Researcher: The binder covers a mostly helical surface, edged by loops, on a DUF4347 domain-containing protein from Nisaea.

The target sequence, possibly a single domain, is: MMHAFPVARPSSISSIASSTLFFVDQEVPNPEKILSGLNRGTIVKRLPRTGDALDAIASFAEIRTAPVERIVILSHGSAGSLRLSGQEIDSTALRDAGGALSRIRDALAPDAEIVLMSCATGASTSGRTFLRVLGIMTGATVKAADADIGKTADWEALPSAAILVGKTALASYPHRLGGRTTSGPL

The starting minibinder is: MFDDNKYYIFPKNASPEEQRERREKSIKILKEAAKEEDNPELKEFLERIIKFLEEIQKEEAKLAQ

Modelled complex:
Amino acid sequence: MMHAFPVARPSSISSIASSTLFFVDQEVPNPEKILSGLNRGTIVKRLPRTGDALDAIASFAEIRTAPVERIVILSHGSAGSLRLSGQEIDSTALRDAGGALSRIRDALAPDAEIVLMSCATGASTSGRTFLRVLGIMTGATVKAADADIGKTADWEALPSAAILVGKTALASYPHRLGGRTTSGPL
Amino acid sequence: MFDDNKYYIFPKNASPEEQRERREKSIKILKEAAKEEDNPELKEFLERIIKFLEEIQKEEAKLAQ
């Protein structure tokens, strides 16, 4: 009937406590459609609506009790840029964020990766530069899409997404994660 | 010395050969980017990273003699 240590019953959940931190930017529409597909034990954190998103990521990562094996950032993106906490984060922003990026690096496991779940952040020369700078400054392997992802249901530009979230949740996600555009007259 | 940029070269678990190859790829990509960069402050930053990586490559070549 009752086990001697019921708190330890879901030990596979608690003891495997996720080494994956999944950050969600607040401008991502209907994020629950992606979040519902996450592996159990993934730690989800919403980024602040405004302010220094890289500092927020660093602060959350450095208080973990074990090295972080994966950081995932779900946000809007464009070539060489992420839209985080109301700001565009590009290579210039990375240059100026050395303190936060160093703190992220110190929190990461030796073989850690950063996955950018955003449209086209790895596209063009600016995208390749952004990923290289981010990887050099954090020590992580950086994975990102070099094309749009989301509403087209074609997440092939970011194969890691299917592993992290699952194909069913991704296929049902109804939005693109591209850069913000002003509505045109048509 | 390249301490004011707080760079991390690559994961510690990569072999020395893999780290060297990743540095070579990074140098090539960043040189291409710096050549096309119109923002002088970002261009300077990229060039500092390139120089840092090239110095590591030179130092490793000396140790392998």

Modeller: All structures and binding effects here are computed, with no experimental measurement behind them. Residues we mention up to 65 are the binder's; higher numbers are the target's.

Researcher: What does E59I do, at a second-helix position without steady target contact?

Modeller: It is predicted to be neutral, so the starting design remains the current lead. The mutant's placement is uncertain.

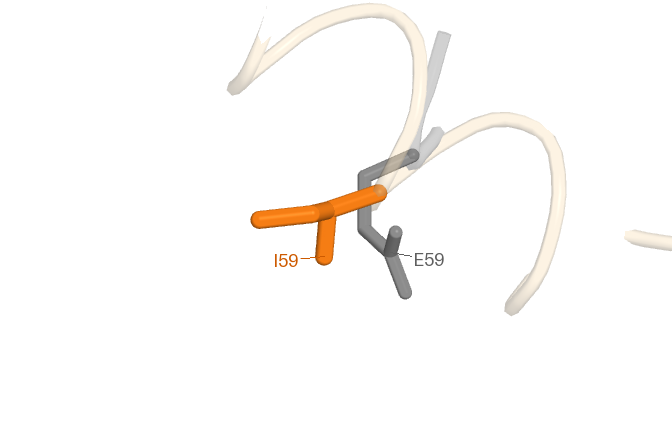
E59I, with the old side chain gray and the new orange; target residues, blue in close-ups, are too distant to appear. Dashes in these pictures mark polar contacts in a single prediction; a bond that most other predictions lack is treated as absent in the text.

Researcher: And N5L+E36M+L42Q? Loop residue N5 has no lasting contact, first-helix E36 grazes T125, and second-helix L42 rests on S91.

Modeller: This scores below the current lead, with no reliable pose. Polar glutamine may spoil leucine's packing, though the mutations aren't separated.

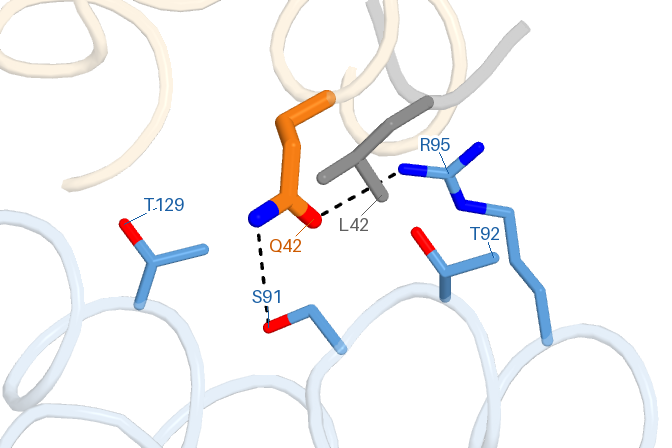
L42Q beside target S91, T92, R95 and T129.

Researcher: In Y7R+Y8A+E41K, loop residue Y7 starts against I136 and M137, Y8 brushes G135, I136 and G139, and second-helix E41 salt-bridges R95.

Modeller: The set is predicted to be neutral and isn't kept. In a shifted pose, R7 hydrogen-bonds S102 and salt-bridges D106, but lies against like-charged R105. A8 replaces K6 in a backbone hydrogen bond to R105, while K41 hardly reaches R95. Gains and losses may cancel.

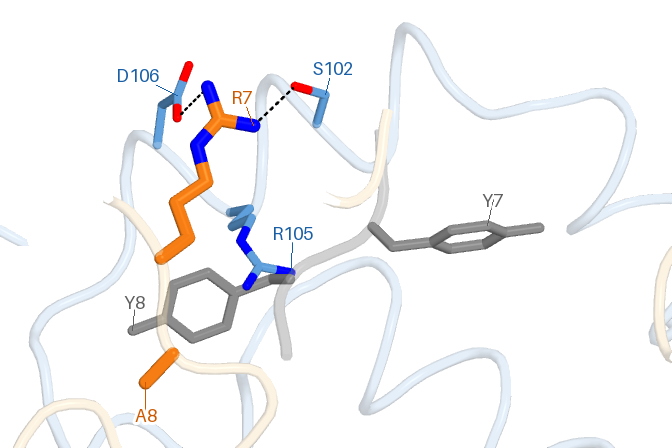
Y7R+Y8A with target S102, R105 and D106.

Researcher: What about K25R+S26N+L30R in the first helix? K25 skims R132, S26 packs against it, and L30 lightly touches T129, R132 and I136.

Modeller: It is expected to reduce affinity, and its pose is unresolved. Arginine at 30 may be repelled by R132.

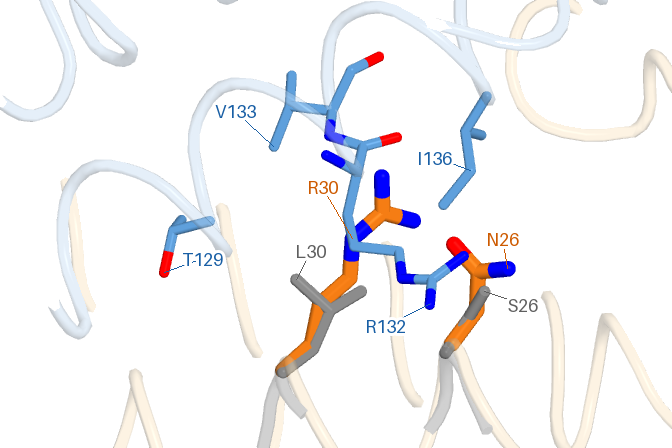
S26N+L30R near target T129, R132, V133 and I136.

Researcher: I29N+E36K changes first-helix I29, which lies against R128 and R132, and E36, which grazes T125.

Modeller: The pair is predicted to be deleterious, without a dependable placement. Asparagine probably covers the arginines' hydrocarbon stems poorly, and lysine adds positive charge nearby.

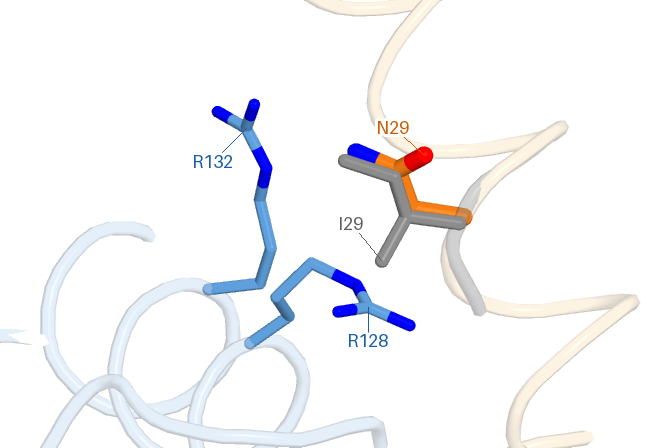
I29N beside target R128 and R132.

Researcher: And F10V+S26N? Loop residue F10 has no steady partner, while S26 sits against R132.

Modeller: It scores level with the current lead and is dropped. The binder shifts: V10 brushes R105, N26 and L30 meet I136, and E36 salt-bridges R128. These may offset losing K6's bond to R105 and F45's contact with V133.

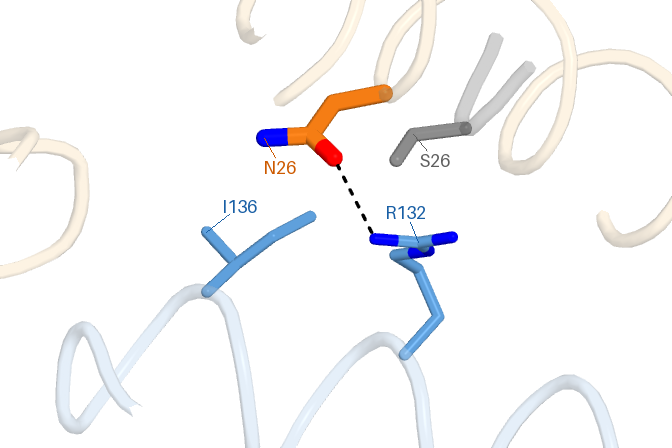
S26N with target R132 and I136.

Researcher: How does Y8D+F45K+L46F fare? Y8 skims the I136 region; in the second helix, F45 packs against R95 and V133, and L46 against T129.

Modeller: It scores below the current lead, and no clear pose emerges. Lysine replacing a hydrophobic ring beside positive R95 is one plausible cause.

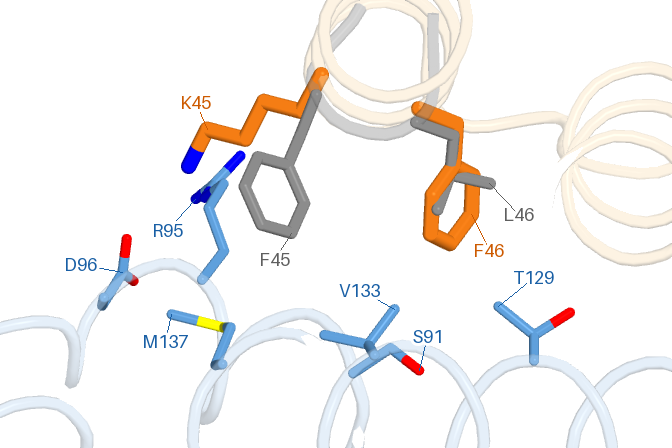
F45K+L46F among target R95, T129, V133 and M137.

Researcher: K12P+N13S alters the loop where K12 just reaches P110 and N13 rests on D111.

Modeller: This is predicted to be beneficial and becomes the current lead. P12 packs against P110, and S13 hydrogen-bonds D111. Proline may stiffen the loop while serine's hydroxyl suits the carboxylate, but neither earns credit alone.

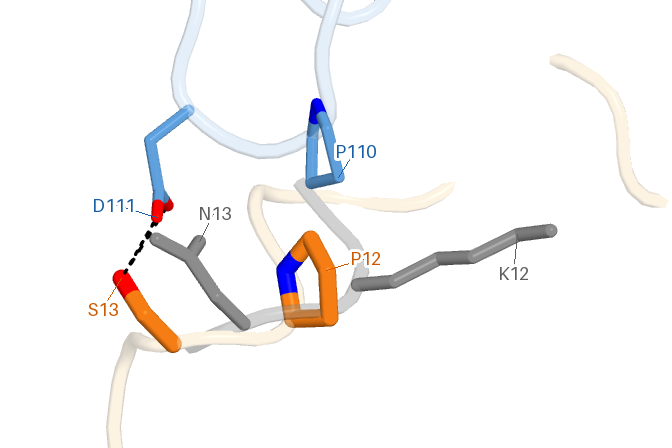
K12P+N13S beside target P110 and D111.

Researcher: A33G removes a first-helix methyl group where alanine sits against T129. What follows?

Modeller: It is expected to enhance affinity greatly, and joins the current lead. G33 only grazes T125 and T129, L30 gains packing against R132, and F45 loses V133. Glycine usually destabilizes helices, but here may let this one settle better against the target. The contacts don't fully explain so large a gain.

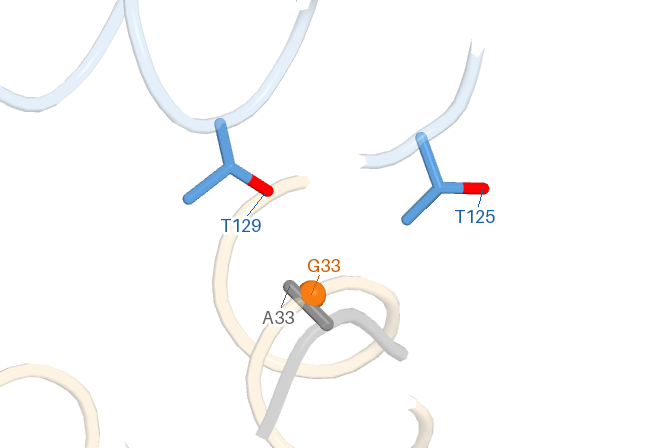
A33G opposite target T125 and T129.

Researcher: And Y7N+F45I? Y7 covers I136 and M137, while F45 now rests on R95 and M137.

Modeller: The mutant scores far below the current lead and cannot be placed reliably. Removing both rings probably costs hydrophobic packing around M137.

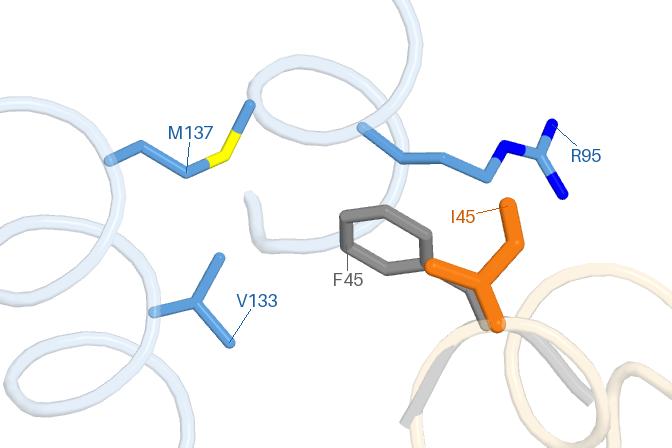
F45I with target R95, V133 and M137.

Researcher: What if F45H alone changes that contact with R95 and M137?

Modeller: It is predicted to be strongly deleterious, leaving the pose uncertain. This isolates position 45: histidine is aromatic, but apparently too small or polar here.

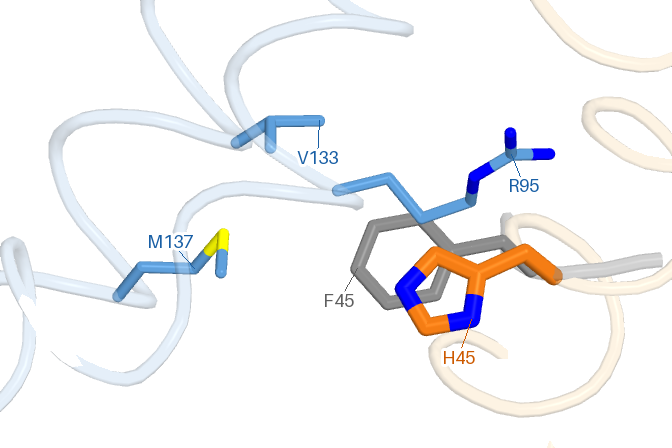
F45H with target R95, V133 and M137.

Researcher: Y7I+L42N replaces the tyrosine on I136 and M137 and the leucine on S91.

Modeller: That is expected to reduce affinity sharply, with no settled pose. Both mutants with a polar amide at 42 lose ground, suggesting a hydrophobic preference, though neither isolates it.

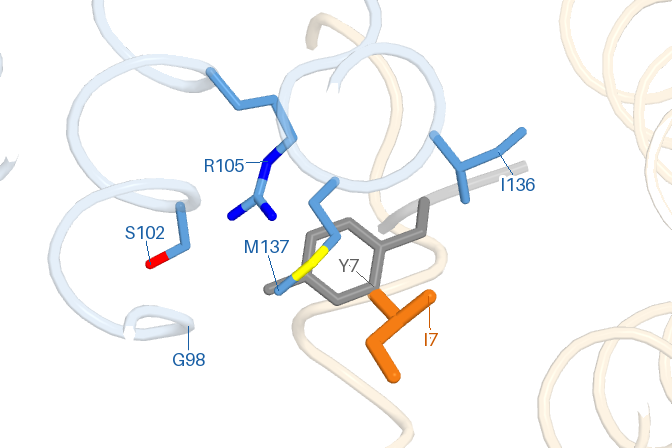
Y7I near target S102, R105, I136 and M137.

Researcher: And L30M, where leucine leans on R132?

Modeller: It is predicted to be neutral, so leucine stays. Methionine also packs against R132, presumably offering a similar nonpolar surface.

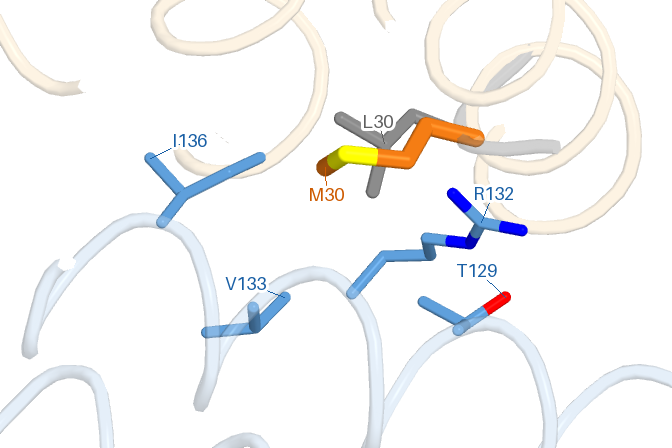
L30M among target T129, R132, V133 and I136.

Researcher: What about P12W+F45E? P12 now contacts P110 and D111, and F45 contacts R95 and M137.

Modeller: It scores far below the current lead and lacks a trustworthy pose. Tryptophan may crowd the loop, and glutamate, despite complementing R95's charge, probably cannot replace the ring's packing.

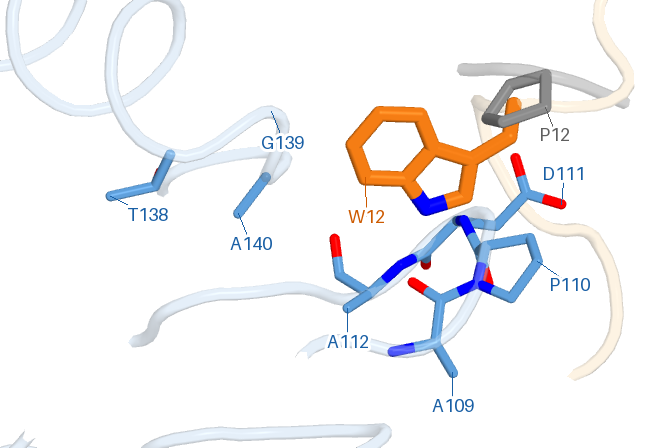
P12W near target P110, D111 and G139.

Researcher: In K6R+F10G+F45L, loop residue K6 starts against like-charged R105, F10 now against G135 and I136, and F45 against R95 and M137.

Modeller: The combination is predicted to be highly deleterious, its placement unclear. Glycine may loosen the loop and forfeit packing, while leucine may underfill phenylalanine's space.

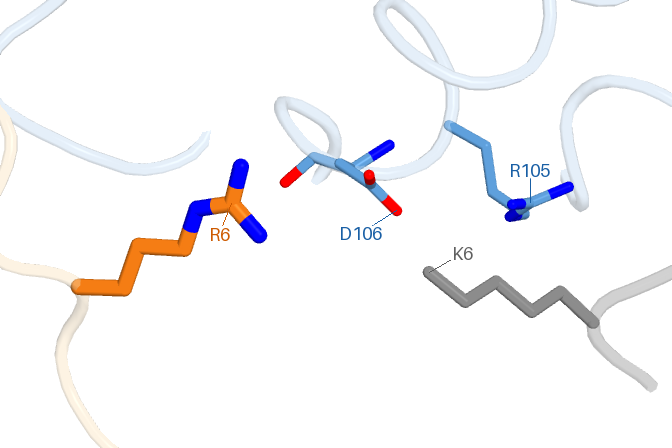
K6R beside target R105 and D106.

Researcher: And I29T+N39W+F45Y? I29 lies along R128 and R132, loop residue N39 brushes T92, and F45 meets R95 and M137.

Modeller: It is expected to reduce affinity greatly, and no convincing pose appears. Hydroxyls at 29 and 45 may disturb nonpolar packing, though bulky tryptophan could also contribute.

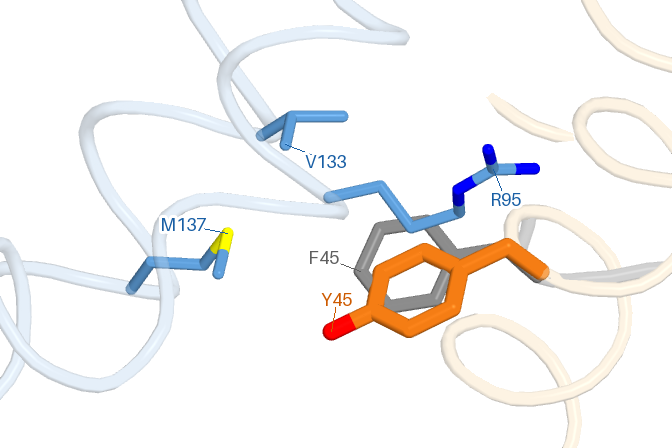
F45Y with target R95, V133 and M137.

Researcher: How about R22E+E36Q+E60M? First-helix R22 and second-helix E60 lack steady contacts, while E36 now packs against and hydrogen-bonds T125.

Modeller: It scores above the current lead and replaces it. The pose shifts, E22 salt-bridges R132, and E32 gains packing on T125. Q36 stays against T125 without the hydrogen bond, and M60 has no stable partner. Charge reversal facing R132 plausibly helps, but its effect isn't isolated.

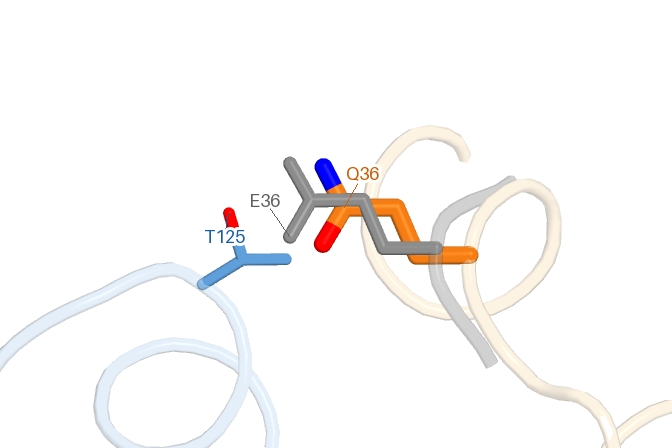
E36Q beside target T125.

Researcher: Which design is best overall?

Modeller: The one carrying K12P+N13S+R22E+A33G+E36Q+E60M. It scores far above the start, with a confidently predicted interface.

Its sequence is: MFDDNKYYIFPPSASPEEQREEREKSIKILKEGAKQEDNPELKEFLERIIKFLEEIQKEMAKLAQ

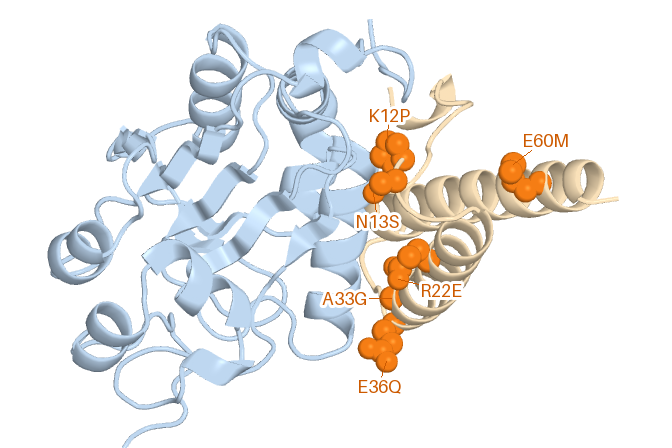
The final complex, with the target pale blue, the binder pale orange and side chains changed from the start as orange spheres.

Researcher: What does this target want from a binder?

Modeller: The predictions favor phenylalanine at 45 against R95 and M137, and glycine at 33 facing T125 and T129. Single mutations support both. Around them, they favor hydrophobic packing: I29 along R128 and R132, leucine or methionine at 30 on R132, L42 on S91, and L46 on T129. E41 pairs with R95, while F2, F10 and I49 cover I136.

Combined mutations suggest proline at 12 and serine at 13 for the P110 and D111 loop, and an acidic residue at 22 for R132. The predictions argue most clearly against replacing F45, since every mutant doing so scores lower. More tentatively, they disfavor polar side chains at 29 or 42 and positive charge at 30.